# Fitting a minibinder to a tyrosine-protein phosphatase

The binder covers a patch of a tyrosine-protein phosphatase where loops lie beside a helix. The loops offer proline, glycine and valine, with glutamates nearby, while the helix presents leucines and isoleucines among polar side chains.

Target sequence: MIDIHCHLIPGVDDGPENEEMVLSMGREAMKEGITHIVATPHHRNRAWDNPKASVVKNVELINELFAIENINVIVLPGQEPRIFGEMALPESEEELVTVNETGSYILVEFPTQNVPRYAEQLFFDLQVKGITPIIVHPERNQEIFDHPEVLYNLVKNGALSQITAASLIGKNGKKVKKLTMQMVEHGLTHVLASDSHNTTKRPFYMREAYLELEKSFGGETVYLFQENAELIVDGKMVNREEPNRIREKKFLGIF

Starting minibinder, 65 residues: MSIEELEELKKIVKKLLKAVKNASFFDDDDDDDDDDDEKKRIIQRLRQIIFILSFEIARKKKKQQ

Modelled complex:
Amino acid sequence: MIDIHCHLIPGVDDGPENEEMVLSMGREAMKEGITHIVATPHHRNRAWDNPKASVVKNVELINELFAIENINVIVLPGQEPRIFGEMALPESEEELVTVNETGSYILVEFPTQNVPRYAEQLFFDLQVKGITPIIVHPERNQEIFDHPEVLYNLVKNGALSQITAASLIGKNGKKVKKLTMQMVEHGLTHVLASDSHNTTKRPFYMREAYLELEKSFGGETVYLFQENAELIVDGKMVNREEPNRIREKKFLGIF
Amino acid sequence: MSIEELEELKKIVKKLLKAVKNASFFDDDDDDDDDDDEKKRIIQRLRQIIFILSFEIARKKKKQQ
Repeated sequence: MIDIHCHLIPGVDDGPENEEMVLSMGREAMKEGITHIVATPHHRNRAWDNPKASVVKNVELINELFAIENINVIVLPGQEPRIFGEMALPESEEELVTVNETGSYILVEFPTQNVPRYAEQLFFDLQVKGITPIIVHPERNQEIFDHPEVLYNLVKNGALSQITAASLIGKNGKKVKKLTMQMVEHGLTHVLASDSHNTTKRPFYMREAYLELEKSFGGETVYLFQENAELIVDGKMVNREEPNRIREKKFLGIF
Repeated sequence: MSIEELEELKKIVKKLLKAVKNASFFDDDDDDDDDDDEKKRIIQRLRQIIFILSFEIARKKKKQQ
């Protein structure tokens, strides 16, 4: 399986601190049946900046280290940029990393509490350039949690979304799991990834999450999500269903 | 640089990293965001040096097979 969202680069964000932890994560990934990891360090999130040149170099070093240590996992360059208004400008191309450098997909993280009002226009501008934004862990965004129609509008207009393995299996709470399941049911999410940071508090959970996805939605949904991860790393068109709105709470209790 | 020399240098940089992580550049007050950002940048640079040293050690050990 392919994991498109993993904090694997040591010492550059809230992921692993050192090479020993990276090797432990690589061995755990093999146990999970993961063959490819897109390394996605935080970028422009006030705490950390990890521009393209740094990411590409560190991914090369990790792949050589994995080869030396007989870890049969291929690491691909990526990034988890916090959304900013200038992302579609030509000068941002030097600092931003598309998934596997294909030029086709970029991960985009919203602030925890909201979805910036410029997001719709920015996503349009990215798509005009041939870059499809992938909204990471929308189930962890407070505005989307309170108003799922925000995600629907972005997805209807061409964005993809990536749910977190931990959310799907309930490690982020029952309410987050319920919303995650609703996103899958309504065609509002397209790919499953770990967002792993270590082997203890925030591990991969990918095998368990795919078992839960199969249990709840069947083998065809598992196949679609696995194929979408492959298509994303290859820079190819993703298979997607028509999105539908998640129904909000009844207003009847108020009037 | 020999494997032994690289490993000794790595130990020195790890000790420096511990000292920086435990240090207060200004008394025990670390509520200043600017000081926290500079400390984080120094820690990141030291961790990158340790990673590069670890890679070079691993590469040299492979060549000696």

The binder's second helix makes most of the contact, running from target Val12 past Pro10 to Leu61 and Ile68. From its first helix, Lys10 and Lys21 initially form salt bridges with target Glu19 and Glu17, respectively.

All structures and binding effects here are computed, and none has been tested by experiment. Each mutant is compared with the parent, meaning the best design so far. Every swap is in the binder, and target residues are identified as such.

## 1. p.Ile52His

Ile52, on the second helix, only grazes target Leu61. What happens when histidine takes its place?

Result: The mutant scores far above the starting design and becomes the parent. His52 rests against target Leu61 and hydrogen-bonds to target Asn58, so its ring probably suits this boundary between greasy and polar surface. Elsewhere, Lys40 comes near the like charge of target Arg46.

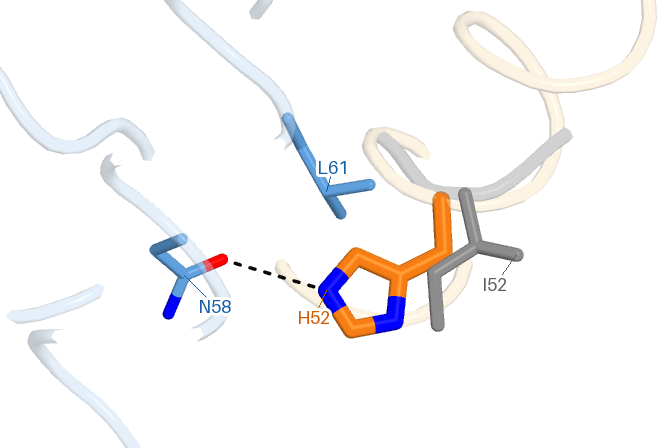
The p.Ile52His swap beside target Asn58 and Leu61, with the old side chain gray, the new one orange and target residues blue. Dashes in these pictures mark polar contacts in a single prediction; the text counts only contacts that most of the models share.

## 2. p.Arg41Val/p.Gln44Phe

Arg41 brushes target Ala47, and Gln44 lies against target Val12. How does a hydrophobic pair fare here?

Result: It ranks far lower, and the model cannot place the binder reliably. Phenylalanine may crowd the target loop, but the effects of the two swaps cannot be separated.

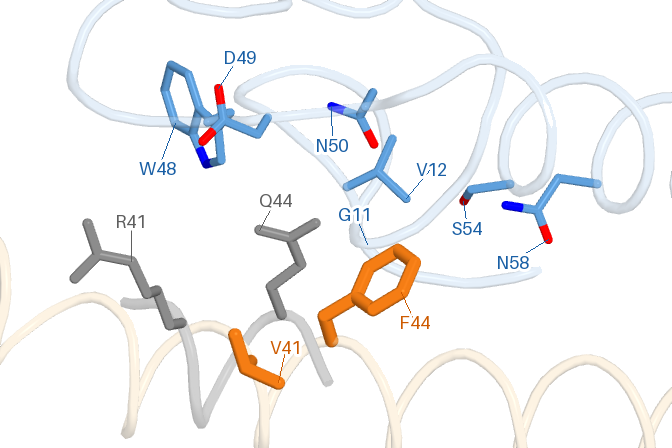
The p.Arg41Val/p.Gln44Phe swaps, with target residues including Gly11, Val12 and Trp48.

## 3. p.Gln48Asn

Gln48 hydrogen-bonds to the backbone of target Pro10 and to target Asn58, while touching target Val12. What does shortening its side chain do?

Result: Predicted binding is greatly reduced, with no dependable binding arrangement. Asparagine keeps the amide but loses a methylene, which suggests that reach matters in linking the target's loop and helix.

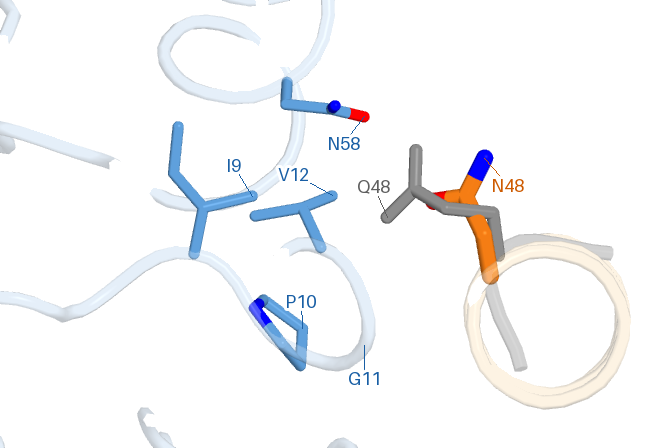
The p.Gln48Asn swap near target Pro10, Val12 and Asn58.

## 4. p.Asp37Leu/p.His52Glu

Asp37 sits against target Ala47, while His52 engages target Asn58 and Leu61. What follows from leucine and glutamate at these sites?

Result: The calculation strongly disfavors the pair. Leu37 only skims target Arg46, and Glu52 trades the histidine's contacts for a salt bridge with target Lys57. Gln48 loses its bond to target Pro10, and Lys40 leaves target Arg46 and Ala47. The lost hydrogen bonds may outweigh the new bridge, though neither swap is tested alone.

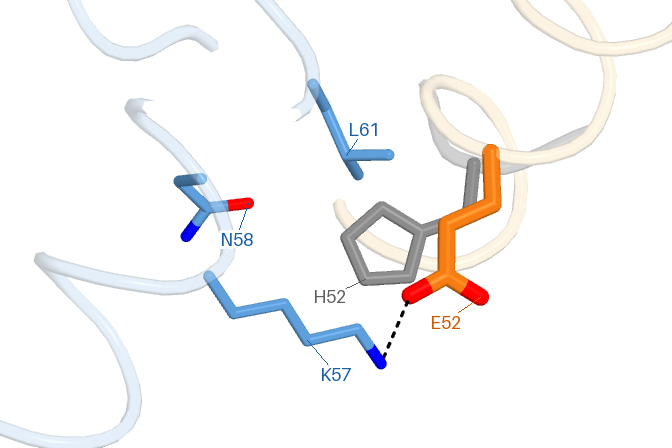
The p.His52Glu swap with target Lys57, Asn58 and Leu61.

## 5. p.Arg47Gln

Arg47 lies along target Gly11 and Glu17, forming a salt bridge with the latter. How does neutral glutamine compare?

Result: Predicted binding is essentially unchanged, and the parent stays. Gln47 still touches both residues, while Lys21 pairs with target Glu17, possibly compensating for the lost bridge. Gln44 gains contact with target Gly11, and Lys40 moves off target Arg46 and Ala47.

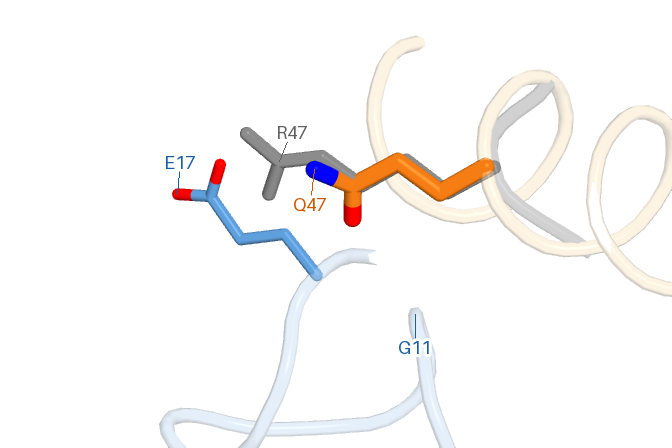
The p.Arg47Gln swap beside target Gly11 and Glu17.

## 6. p.Phe51Ala

Phe51 nestles among target Pro10, Glu19, Leu61 and Ile62. What is the effect of alanine here?

Result: The mutant underperforms by a wide margin in silico, and its position on the target is uncertain. A methyl group probably cannot cover the largely hydrophobic patch that the ring occupies.

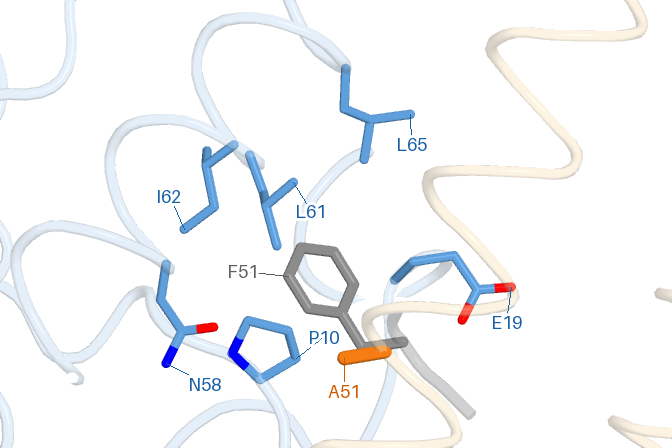
The p.Phe51Ala swap among target Pro10, Glu19, Leu61 and Ile62.

## 7. p.His52Leu

His52 hydrogen-bonds to target Asn58 and leans on target Leu61. How does leucine do in its place?

Result: It scores far below the parent. Like the original isoleucine, Leu52 makes only glancing contact with target Leu61 and has no polar group for target Asn58, which likely explains the drop. Asp37 also parts from target Ala47, and Lys40 from target Arg46.

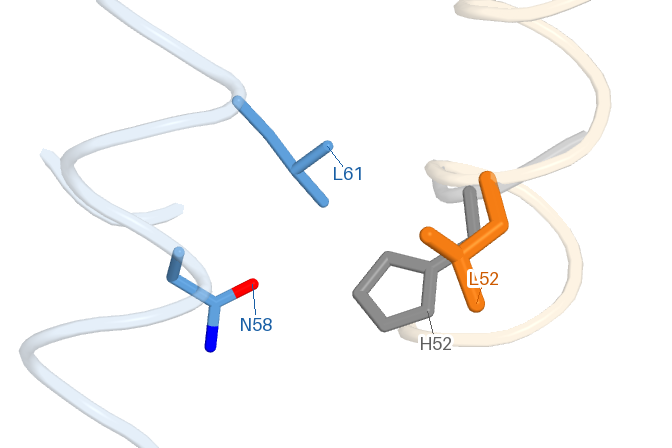
The p.His52Leu swap next to target Asn58 and Leu61.

## 8. p.His52Asn

What if His52, the partner of target Asn58 and Leu61, becomes asparagine, another polar residue?

Result: The mutant ranks far lower and yields no trustworthy model of the complex. Polarity alone appears insufficient, and histidine's size and shape may be what let it bond and pack at once.

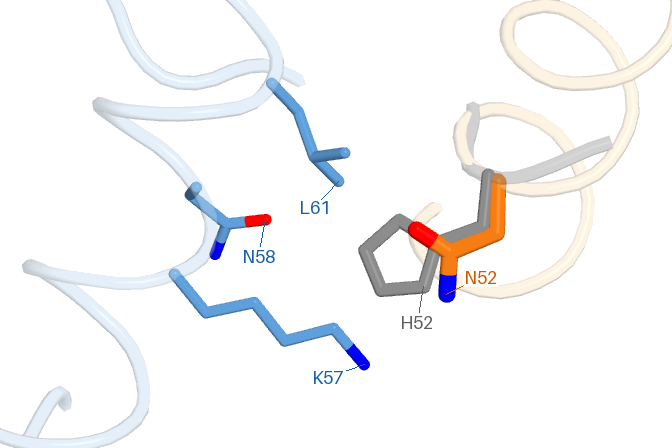
The p.His52Asn swap near target Lys57, Asn58 and Leu61.

## 9. p.Phe51Val

Phe51 contacts target Pro10, Glu19, Leu61 and Ile62. What happens with branched, hydrophobic valine?

Result: Predicted binding is sharply reduced, and the binder's placement is unresolved. Together with the alanine result, this suggests that the site needs bulk, perhaps specifically an aromatic ring.

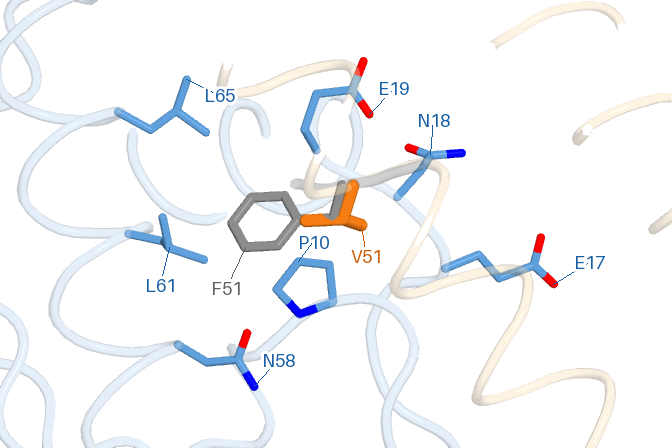
The p.Phe51Val swap with target Pro10, Glu19, Leu61 and Leu65.

## 10. p.Ser54Asp

Ser54 touches target Glu19 and hydrogen-bonds to it. How does aspartate compare?

Result: The swap is disfavored by the calculation. Asp54 still touches target Glu19, but the hydrogen bond is gone and negative charges now sit close together. Their repulsion is a likely cause.

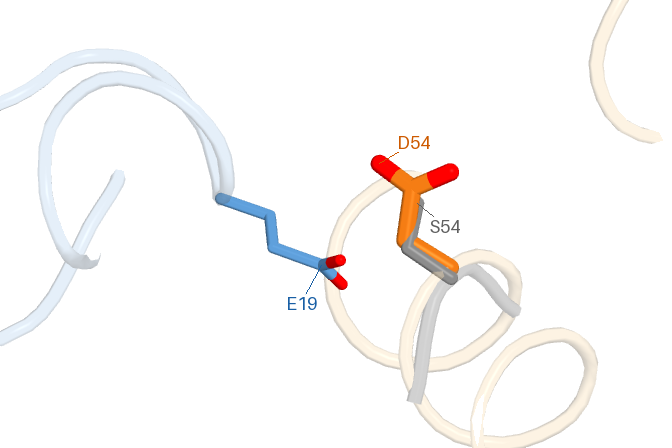
The p.Ser54Asp swap beside target Glu19.

## 11. p.Lys40Tyr

Lys40 rests on target Ala47, near the positive charge of target Arg46. What does uncharged tyrosine change?

Result: The mutant scores about level with the parent and is not kept. Tyr40 removes the like-charge pairing but scarcely reaches target Ala47. These effects may cancel, or both may be minor.

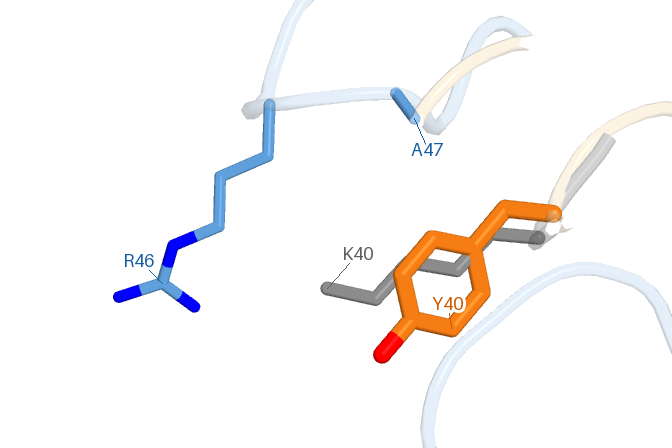
The p.Lys40Tyr swap near target Arg46 and Ala47.

## 12. p.Gln44Asn

Gln44 meets the target loop at Val12. How does a shorter amide fare?

Result: It outperforms the parent in silico, so Asn44 is carried forward with His52. Asn44 contacts target Gly11 as well as Val12. Glycine has no side chain, and a compact residue may fit more snugly against this stretch of backbone.

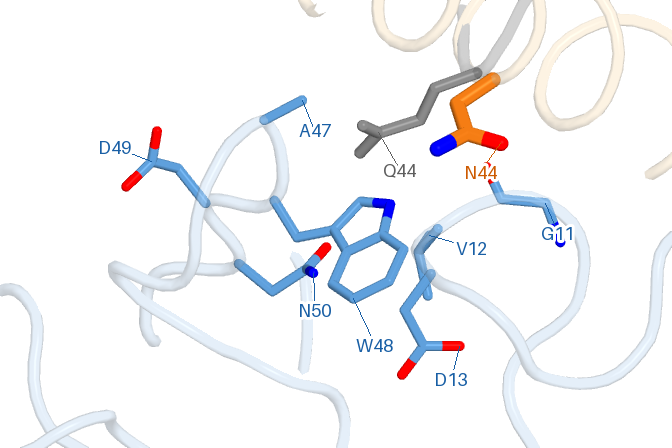
The p.Gln44Asn swap with target residues including Gly11, Val12 and Asp13.

## 13. p.Arg47Glu

Arg47 touches target Gly11 and pairs with target Glu17. What comes of reversing its charge?

Result: The mutant scores far below the parent. Glu47 lies against the like charge of target Glu17 and loses target Gly11. Packing also lapses between Asp37 and target Ala47, and between Ser54 and target Glu19. Lys21 bridges to target Glu17, as it does in the tolerated glutamine mutant, so repulsion probably matters more than losing arginine's bridge.

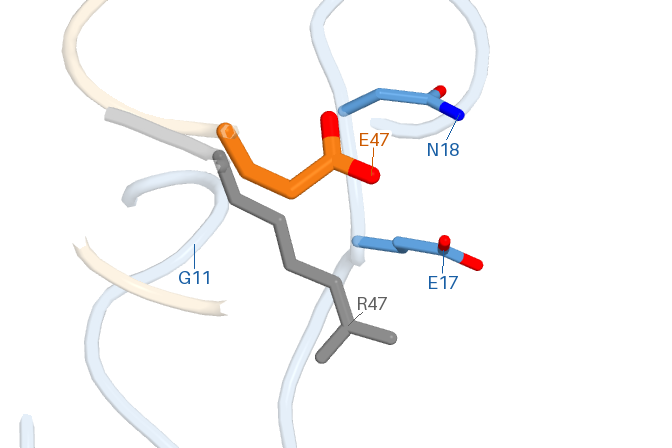
The p.Arg47Glu swap near target Gly11, Glu17 and Asn18.

## 14. p.Gln48Asn

Gln48 still links target Pro10, Val12 and Asn58. What does asparagine do here now that the parent carries Asn44?

Result: It again ranks far lower. This time the model shows Asn48 keeping the same hydrogen bonds and packing, so the contacts do not explain the loss. The shorter side chain may make them with poorer geometry.

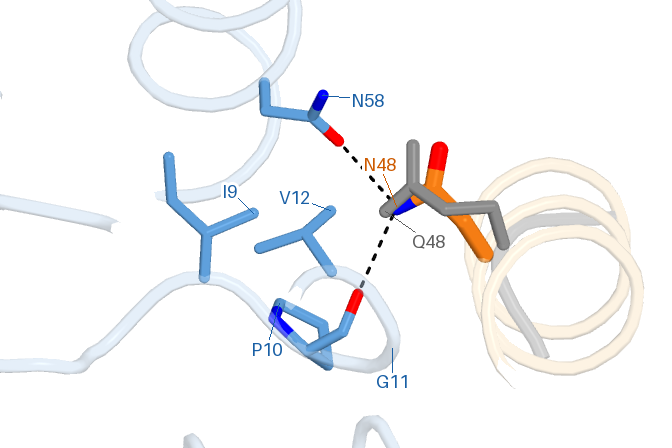
The p.Gln48Asn swap with target Ile9, Pro10, Gly11, Val12 and Asn58.

## 15. p.Phe55Tyr/p.Ala58Arg

Phe55 lies across target Leu61 and Glu64, and binder Ala58 just reaches target Ile68. What do an added hydroxyl and a long, positive side chain bring?

Result: Predicted binding is improved, and both swaps enter the parent. Tyr55 keeps the ring's contacts and adds a hydrogen bond to target Glu64. Arg58 forms a salt bridge with target Glu19, against which Ser54 no longer packs. Both swaps plausibly suit the acidic surface, but their shares of the gain are unknown.

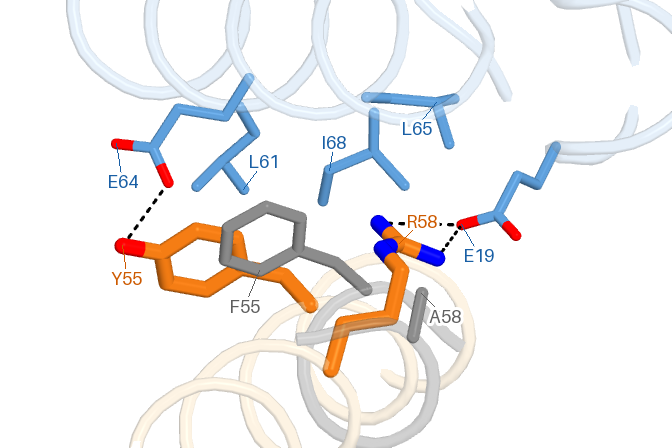
The p.Phe55Tyr/p.Ala58Arg swaps near target Glu19, Leu61, Glu64 and Ile68.

## 16. p.Asp35Ala

Asp35, early in the second helix, has no lasting contact with the target. What is the effect of alanine?

Result: The ranking is about the same, and the parent is retained. Ala35 also finds no steady partner, which probably explains the indifference.

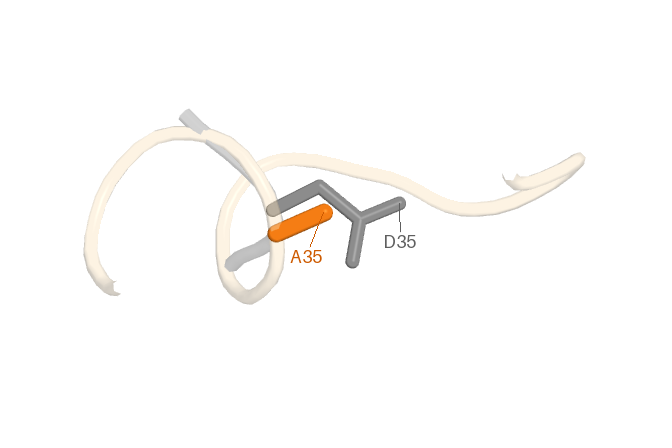
The p.Asp35Ala swap, with no target residue close enough to draw.

## 17. p.Arg58Phe

Binder Arg58 pairs with target Glu19. How does an aromatic side chain compare?

Result: It underperforms in silico. Phe58 settles against target Leu65, Ile68 and Glu69, Ser54 hydrogen-bonds to target Glu19, and Lys40 touches target Ala47. However, the salt bridge disappears and Phe51 loses target Ile62. The added contacts apparently do not repay those losses.

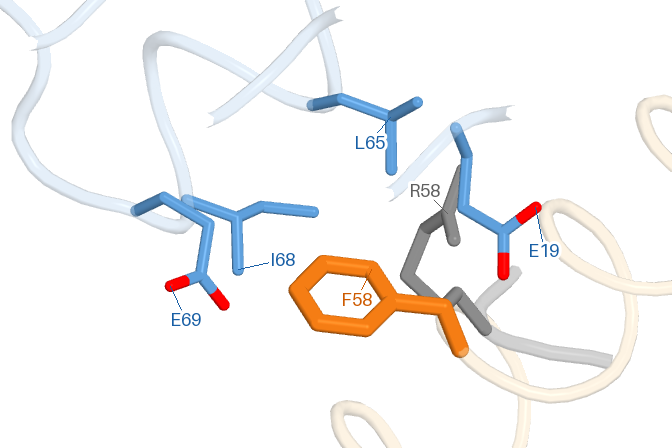
The p.Arg58Phe swap with target Glu19, Leu65, Ile68 and Glu69.

## 18. p.Asp36Glu

Asp36 has no consistent partner on the target. What happens when this acid is lengthened?

Result: Predicted binding is practically unchanged, so the swap is not adopted. Glu36 keeps the charge and makes no stable contact either, likely leaving the interface much as it is.

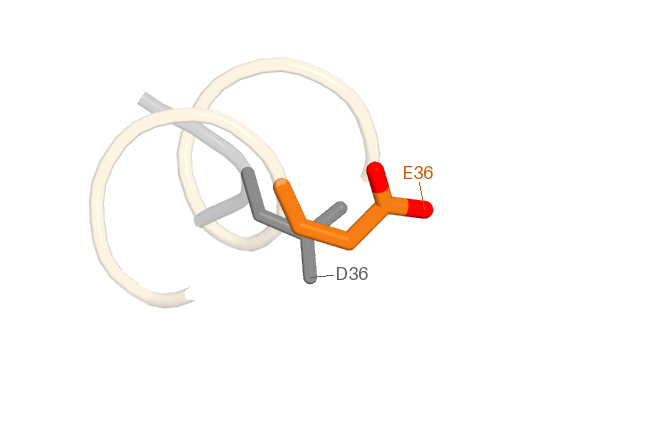
The p.Asp36Glu swap, with no target residue within drawing distance.

## The best design

The best design is mutant 15, which carries p.Gln44Asn/p.Ile52His/p.Phe55Tyr/p.Ala58Arg. It ranks far higher than the starting design, and its interface is predicted with confidence.

Final sequence: MSIEELEELKKIVKKLLKAVKNASFFDDDDDDDDDDDEKKRIINRLRQIIFHLSYEIRRKKKKQQ

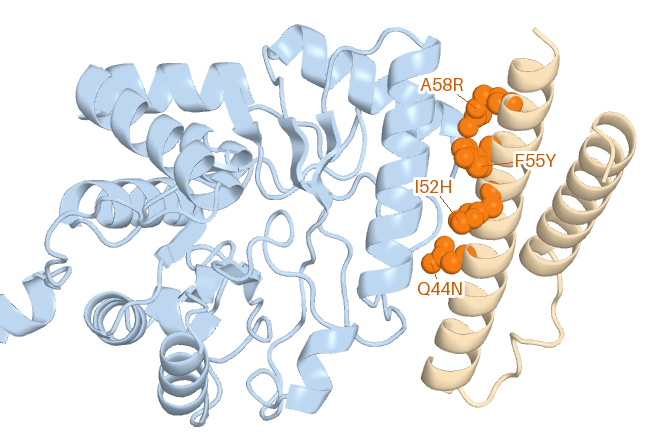
The whole final complex, with the target pale blue, the binder pale orange and side chains that differ from the start as orange spheres.

## What does this target want from a binder?

The predictions favor a helix centered on Gln48, Phe51 and His52. Position 48 calls for an amide with glutamine's reach between target Pro10 and Asn58. Position 51 suits a large hydrophobic ring against target Pro10, Leu61 and Ile62. At 52, histidine is the only residue tried that is modeled both bonding to target Asn58 and packing against target Leu61.

Around this core, the calculations favor compact Asn44 against target Gly11 and Val12, and the combination of Tyr55 and Arg58 facing target Glu64 and Glu19. Position 47 accepts arginine or glutamine, and the swaps tried at 35, 36 and 40 matter little.

The predictions argue against smaller side chains at 48 and 51, aliphatic residues or asparagine at 52, and phenylalanine in place of Arg58. They also disfavor acids at 47 and 54, where these face the negative charges of target Glu17 and Glu19.